User: The target is a sugar transporter from Pedobacter: MKKTALVFVFMFFNYIAFAQLEKPITWSYQATRVNKTEAILYLKAKLDRNWHVYAQNIKSDAMRMRFTFSPSKDFILVGKTEEPQPIKKYDKTVKLDLAYFEKEVVFKQRIKLNKASTIVKTKVEFMVCNDKQCLPSDEIMLSILVK

The starting design is a 94-residue minibinder: GEELRSAAEARRYLRREFSREELRRIARRVRRRLREIAPEEAELVDSPEVVEELYAALAPGDMDSAFSSPEEARRLARGWRKIAGLLYSLLKQQ

This is the structural model for those sequences.
Amino acid sequence: MKKTALVFVFMFFNYIAFAQLEKPITWSYQATRVNKTEAILYLKAKLDRNWHVYAQNIKSDAMRMRFTFSPSKDFILVGKTEEPQPIKKYDKTVKLDLAYFEKEVVFKQRIKLNKASTIVKTKVEFMVCNDKQCLPSDEIMLSILVK
Amino acid sequence: GEELRSAAEARRYLRREFSREELRRIARRVRRRLREIAPEEAELVDSPEVVEELYAALAPGDMDSAFSSPEEARRLARGWRKIAGLLYSLLKQQ
Repeated sequence: MKKTALVFVFMFFNYIAFAQLEKPITWSYQATRVNKTEAILYLKAKLDRNWHVYAQNIKSDAMRMRFTFSPSKDFILVGKTEEPQPIKKYDKTVKLDLAYFEKEVVFKQRIKLNKASTIVKTKVEFMVCNDKQCLPSDEIMLSILVK
Repeated sequence: GEELRSAAEARRYLRREFSREELRRIARRVRRRLREIAPEEAELVDSPEVVEELYAALAPGDMDSAFSSPEEARRLARGWRKIAGLLYSLLKQQ
């Protein structure tokens, strides 16, 4: 009973601590068919106040955003994942010009469809920081229905 | 400002700016924070040399040039981005 109570309290405490972790970025997505063979994927990140996410085209491979699309016979990627103009700033800590987004940002990926309907999967790797801290780099998998 | 153009330049900069004792303290701080979220990777952050390689991973360059050995690179590959973010955050507050 005593050891069981300690384990339960420990599990409960970890559950509460996990639920209180900051999640300063939320992802959403939409696909828009342009015609019978073409679609545009829209990938949206919303950031909490005072948080930012690093852009794709910065010199730090560890800090930059990456989109990795799962291979499929149902579609072909057309061009790169596009991003709007980021905020640019020299960073004294890493001695690099960095680029990032605040508030919200929409990325676009064009595809050519080989099938009337499909699911496009992409992994998104990203790093978010505020003025006081950076969270560990994270990744998510997005599954985007195109119909 | 001054720009680091490679992993080698990043290592030289870090060695110039920090003593080995300071790097050892940084390693302990990174490891302590990392144990909360990625305990598997935390124990790999055990020396000044690992901190130098992690800092080099923040600079331009491929992952092999950021780590001292292919075996270490493979162990850190799944978690190196997590570690880089924590190191960056700690160094910003120095």

How does it sit?

Reply: The structures and binding effects here are all predictions and may be mistaken. The binder's fifth helix lies against target loops around Ala62 and Pro136. Its fourth helix meets target Val94, and its N-terminal loop runs beside target Tyr90 and Lys95.

User: Binder Tyr88 hydrogen-bonds to target Tyr54 and Asp91 and nestles against Met63 and Val94; binder Gln93 bonds to target Lys132's backbone. Classify predicted binding after Tyr88Val with Gln93Val as increased, decreased or unchanged.

Reply: Greatly decreased. No reliable pose emerges, so the new contacts are unknown. Valine plausibly cannot replace tyrosine's reach and hydroxyl, though either edit could be responsible. The start remains the working design.

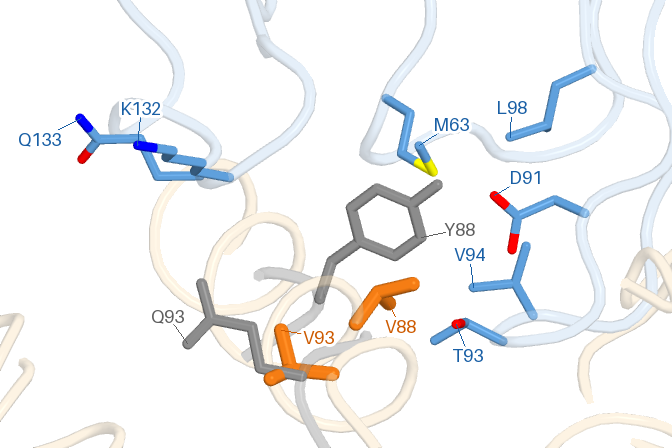
Tyr88Val and Gln93Val overlaid on the earlier pose near target Asp91, Val94 and Lys132, with old side chains gray, new ones orange and target residues blue. These views use one predicted model apiece and draw its polar contacts as dashes; only those that persist from model to model count as bonds in the text.

User: Binder Leu4 touches target Lys95, and binder Pro60 rests against target Lys59 and Leu96. Does Leu4Phe with Pro60Ile leave predicted affinity intact?

Reply: No, predicted affinity actually increases, and both edits enter the working design. Phe4 lies against target Lys95, while Ile60 only grazes target Lys59. The ring may cover lysine's hydrocarbon stem better, or removing proline may relax helix 4.

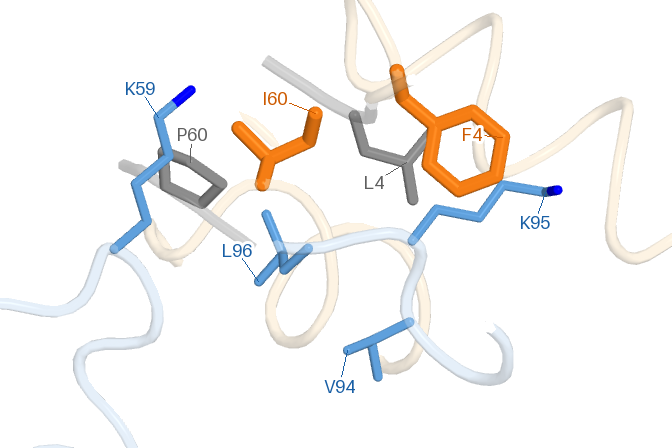
Leu4Phe and Pro60Ile with target Lys59, Lys95 and Leu96.

User: Binder Glu3 forms a salt bridge with target Lys59. Binder Arg81 forms one with target Glu125 and bonds to the target backbone. True or false: Glu3Leu with Arg81Glu changes predicted binding very little.

Reply: False; predicted binding deteriorates sharply. Leu3 touches target Leu96, but both bridges disappear. Glu81 also faces the like charge of target Glu125, which probably repels it.

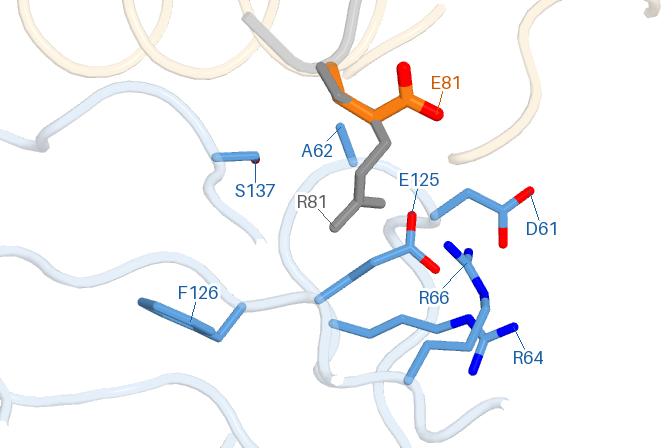
Arg81Glu with target Asp61, Arg64 and Glu125.

User: Binder Gly1 skims target Tyr90 and Asp97; binder Lys82 bonds to target Ser137's backbone. How would you classify Gly1Ser with Lys82Arg?

Reply: Predicted binding decreases. Ser1 finds no lasting partner, and Arg82 leans on target Pro136 instead. Binder Arg81 also loses a backbone bond to target Ser137, so a looser hold there may be the cost.

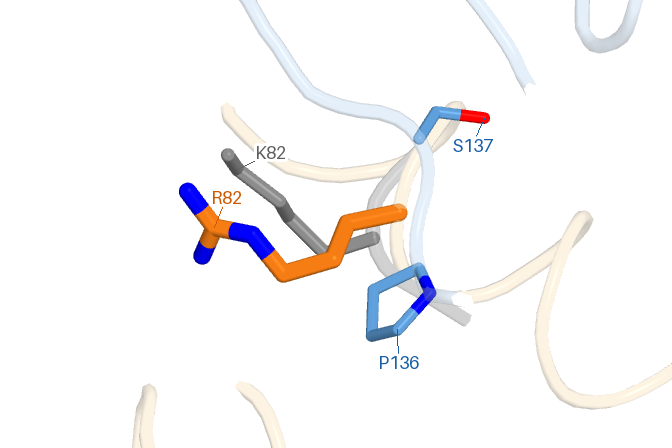
Lys82Arg with target Pro136 and Ser137.

User: In helix 5, Ala77 has no stable target contact, while Ser89 touches target Gln133 and bonds to Cys134's backbone. Does Ala77Arg with Ser89Thr leave affinity intact?

Reply: No, modelled affinity rises, and the working design takes both edits. Thr89 keeps the same contacts, and Arg77 gains none. Elsewhere, binder Ile37 meets target Pro136 and binder Met63 bonds to target Asp61. Subtle reseating may help, but the edited residues' contacts don't explain the gain.

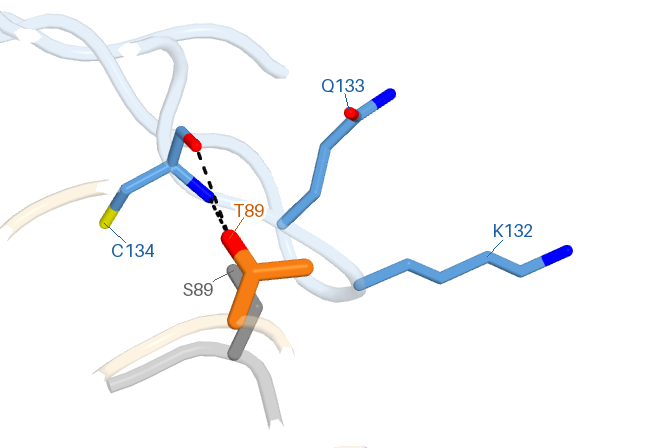
Ser89Thr with target Gln133 and Cys134.

User: Binder Leu58, in helix 4, sits against target Val94, and binder Lys82 now against target Pro136. True or false: Leu58Ser with Lys82Ser changes binding very little.

Reply: False; computed binding is far weaker. Ser58 hydrogen-bonds to target Ser60, while Ser82 hardly reaches the target. The new polar bonds apparently cannot repay the packing lost with the longer side chains.

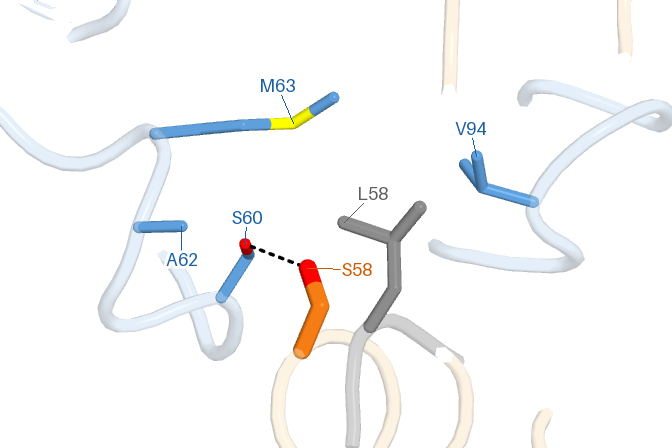
Leu58Ser with target Ser60 and Val94.

User: Binder Glu2 bonds through its backbone to target Tyr90; binder Ala84 brushes target Ala62 and Met127. Classify the effect of Glu2Ile with Ala84Ile.

Reply: Predicted binding is greatly decreased. Ile2 keeps the bond, and Ile84 presses on target Ala62. Binder Trp80 loses its bond to target Asp61, suggesting that bulk at 84 disturbs neighbours along helix 5.

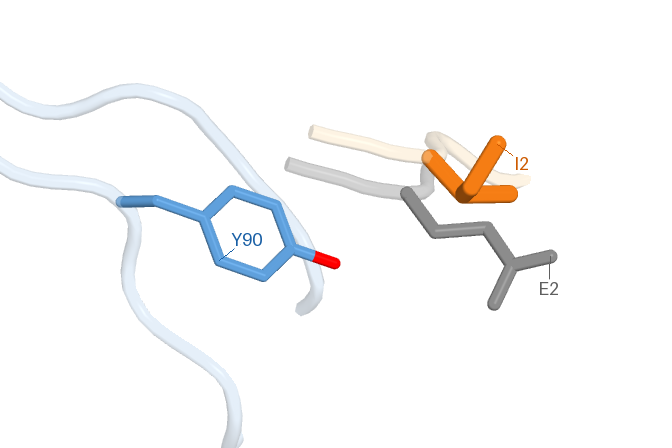
Glu2Ile with target Tyr90.

User: Binder Arg77 has no regular target partner, and binder Leu91 just reaches target Thr93. Is affinity intact after Arg77Val with Leu91Ile?

Reply: No, expected affinity drops. Val77 stays unengaged and Ile91 settles against target Thr93, but two bonds to target Asp61 vanish. Both new residues are beta-branched, which may suit helix 5 poorly here.

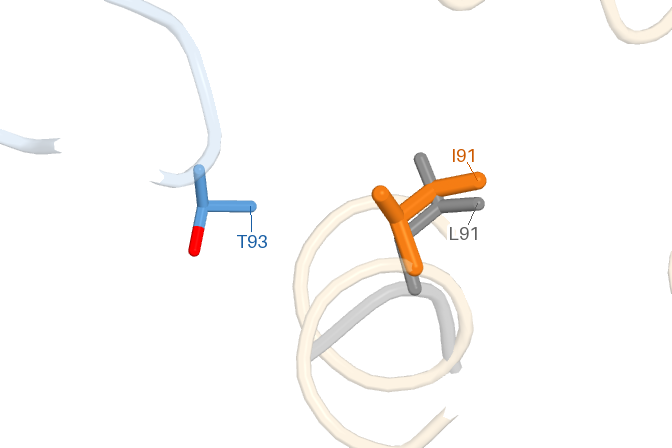
Leu91Ile with target Thr93.

User: Binder Phe4 covers target Lys95, and binder Tyr55 bonds to target Thr93's backbone. True or false: Phe4Pro with Tyr55Phe makes little difference.

Reply: False; modelled binding deteriorates greatly. Pro4 still touches target Lys95, but Phe55 lacks the hydroxyl that tied helix 4 to target Thr93. That loss, proline's constraint on the loop, or both could be responsible.

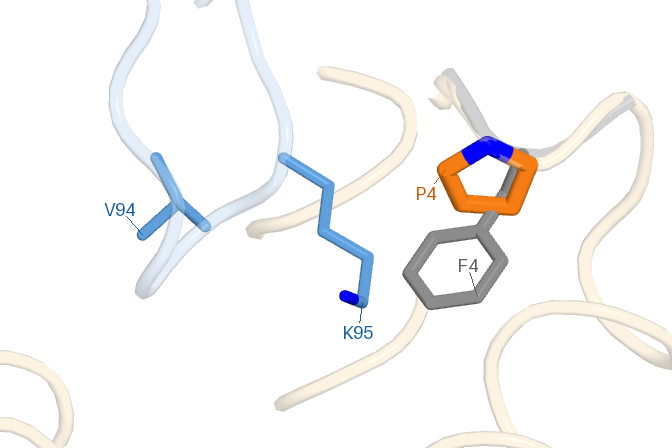
Phe4Pro with target Val94 and Lys95.

User: Binder Met63, in a loop, bonds through its backbone to target Asp61; binder Arg77 holds nothing on the target. Classify Met63Asn with Arg77Tyr.

Reply: Computed binding is much decreased. Neither new residue engages the target consistently, and binder Tyr55 loses its bond to target Thr93. Methionine may help shape its loop, though the two effects cannot be separated.

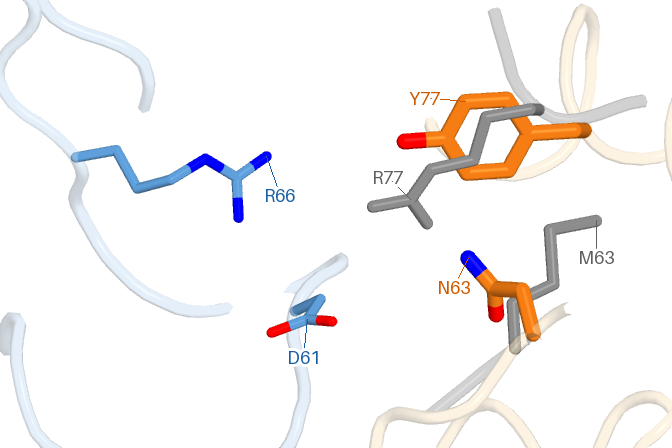
Met63Asn and Arg77Tyr with target Asp61 and Arg66.

User: Binder Gly1 grazes target Tyr90, while binder Trp80 bonds to target Asp61 and covers Ala62. Does Gly1Tyr with Trp80Asn preserve affinity?

Reply: No, predicted affinity drops steeply. Tyr1 rests against target Tyr90, but Asn80 loses hold of the target. Asparagine is probably too short to supply tryptophan's combination of broad surface and hydrogen bond.

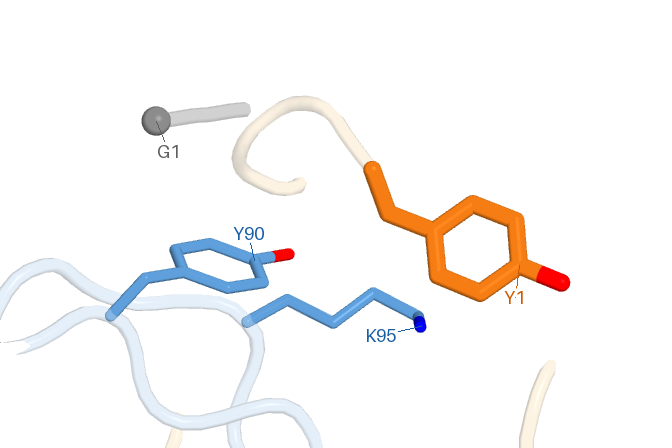
Gly1Tyr near target Tyr90 and Lys95, with the old binder overlaid on the new pose.

User: Binder Ile60 brushes target Lys59, and binder Gly85 lightly touches target Met127 and Cys134 through Pro136. True or false: Ile60Asp with Gly85Val changes binding very little.

Reply: False; expected binding is far worse. Asp60 only skims target Lys59. Val85 adds packing against target Met127, Cys134, Pro136 and Ser137, yet backbone bonds to target Asp61 disappear. Valine may act as a wedge where glycine lets helix 5 lie close.

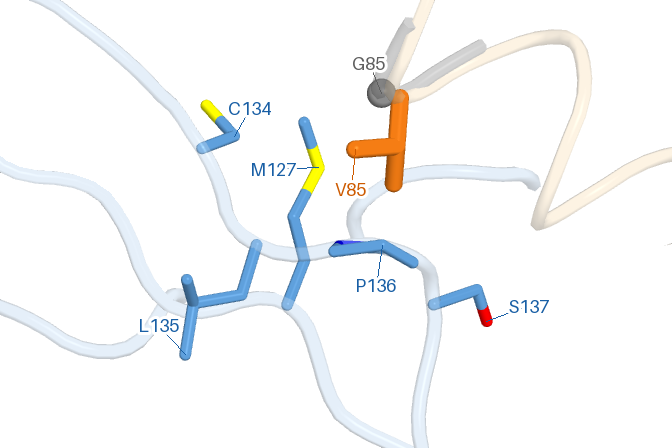
Gly85Val with target Met127, Cys134 and Pro136.

User: Binder Glu2's backbone bonds to target Tyr90, and binder Phe4 lies on target Lys95. Classify Glu2Ser with Phe4Ile.

Reply: Predicted binding is decreased. Both contacts persist, so they don't explain the result. A flat ring may simply fit the lysine better than a branched chain does.

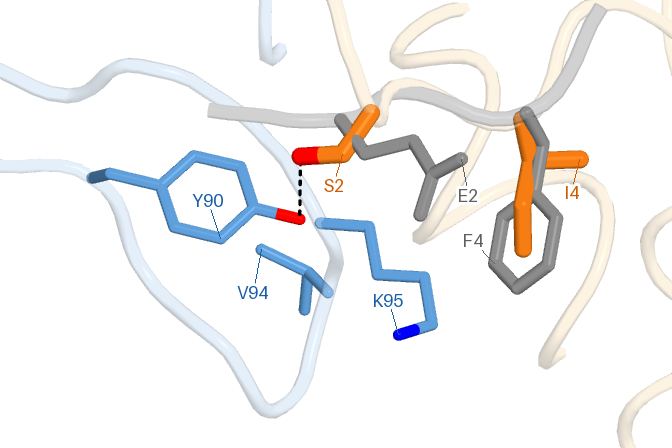
Glu2Ser and Phe4Ile with target Tyr90 and Lys95.

User: Binder Ile37, in helix 2, touches target Pro136. Is affinity intact when Ile37Asn accompanies Phe4Ile, beside target Lys95?

Reply: No, modelled affinity falls sharply. Ile4 again meets target Lys95, but Asn37 lets go of target Pro136. The drop exceeds that of the other Phe4Ile design, suggesting that nonpolar cover for this proline matters.

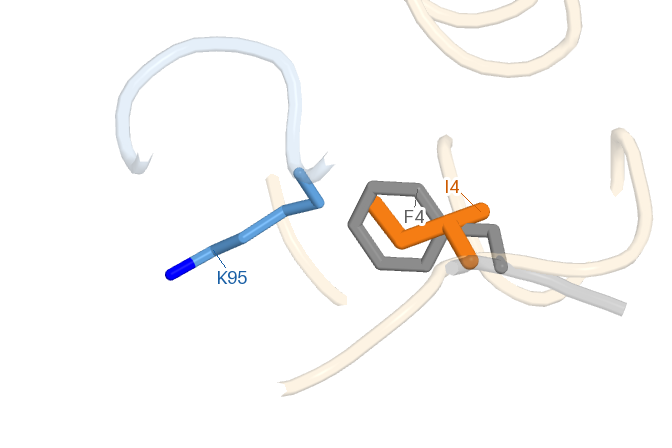
Phe4Ile near target Lys95, with the old binder overlaid on the new pose.

User: Binder Gly61 pairs backbones with target Asp61; binder Arg81 bridges to target Glu125 and bonds to Asp61, Arg64 and Ser137. True or false: Gly61Thr with Arg81Tyr has little effect.

Reply: False; predicted binding deteriorates severely. Thr61 touches target Lys59 instead, and Tyr81 holds only target Ser137. Tyrosine lacks arginine's charge and multiple donors, and threonine may resist the loop shape glycine allows.

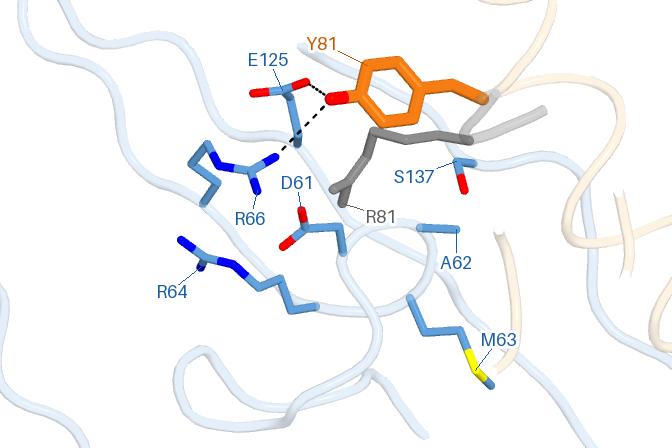
Arg81Tyr with target Asp61, Glu125 and Ser137.

User: Binder Ala73 has no persistent target contact; binder Thr89 touches target Gln133 and bonds to Cys134's backbone. Classify Ala73Asp with Thr89Ser.

Reply: Computed binding is decreased. Asp73 remains unengaged, while Ser89 keeps the bond but shifts its packing to target Cys134. This fits a benefit from threonine's methyl group, although no design isolates it.

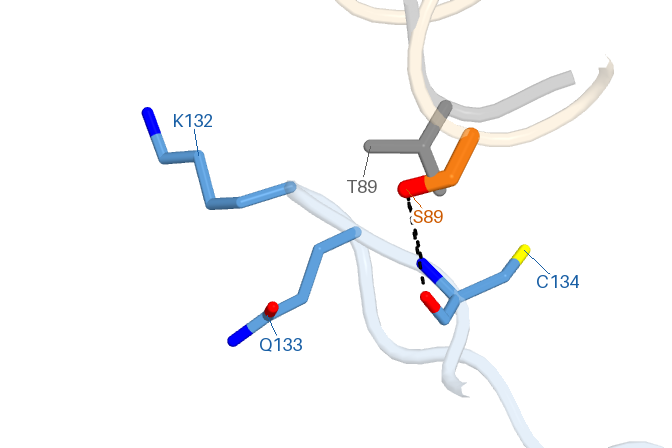
Thr89Ser with target Gln133 and Cys134.

User: Binder Glu3 bridges to target Lys59 but sits near negatively charged Asp97; binder Tyr13, in helix 1, touches target Lys95. Does Glu3Gln with Tyr13Asn leave affinity intact?

Reply: Yes, predicted affinity is about the same, and the working design stays as it is. Gln3 hydrogen-bonds to target Asp97, while Asn13 scarcely reaches target Lys95. Replacing repulsion with a bond may offset the lost bridge and packing.

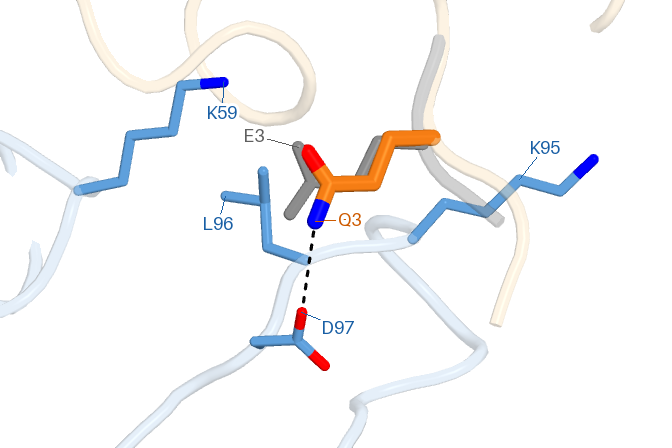
Glu3Gln with target Lys59 and Asp97.

User: Binder Gly61 holds target Asp61's backbone, and binder Arg81 has its network around target Glu125. True or false: Gly61Tyr with Arg81Gln changes binding very little.

Reply: False; modelled binding is far weaker. Tyr61 trades the backbone bond for packing against target Lys59 and Ser60. Gln81 retains target Ala62 and Ser137 but cannot form a salt bridge. Lost charge and lost loop flexibility may both contribute.

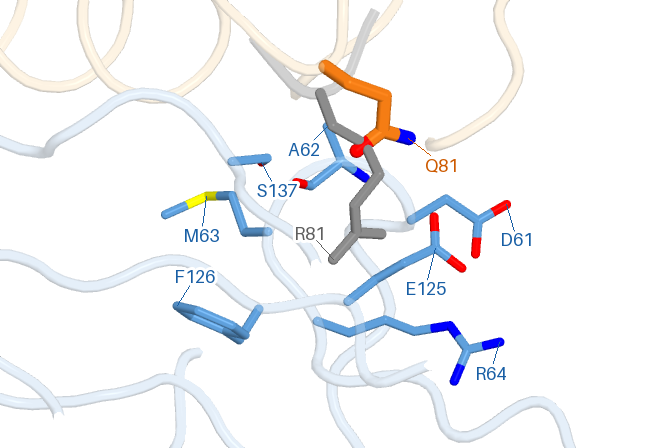
Arg81Gln with target Ala62, Glu125 and Ser137.

User: Which design is best overall?

Reply: The working design, carrying Leu4Phe, Pro60Ile, Ala77Arg and Ser89Thr, has a confidently modelled interface and far better predicted binding than the start: GEEFRSAAEARRYLRREFSREELRRIARRVRRRLREIAPEEAELVDSPEVVEELYAALAIGDMDSAFSSPEEARRLRRGWRKIAGLLYTLLKQQ

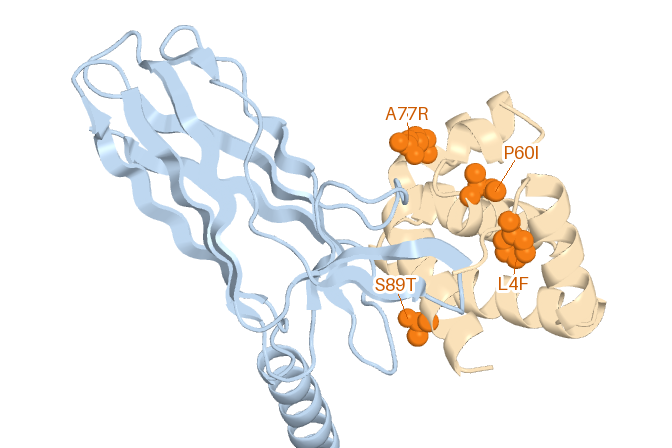
The final complex, with the target pale blue, the binder pale orange and side chains that differ from the start as orange spheres.

User: What does this target want from a binder?

Reply: Because the edits come in pairs, individual roles are inferences. In helix 5, the predictions favor Arg81 reaching target Glu125 and nearby backbone, and large aromatics that also hydrogen-bond: Trp80 at target Asp61 and Tyr88 at target Asp91. They favor small residues at binder positions 84 and 85, and threonine at 89.

Elsewhere they favor binder Phe4 against target Lys95, nonpolar Ile37 and Leu58 against target Pro136 and Val94, Tyr55's hydroxyl at target Thr93, and a flexible Gly61 pairing with the target backbone. Binder positions 3 and 13 tolerate amides together. The predictions disfavor an acid facing target Glu125, short polar replacements for packing residues, and added bulk that gains contacts at the expense of hydrogen bonds to target Asp61.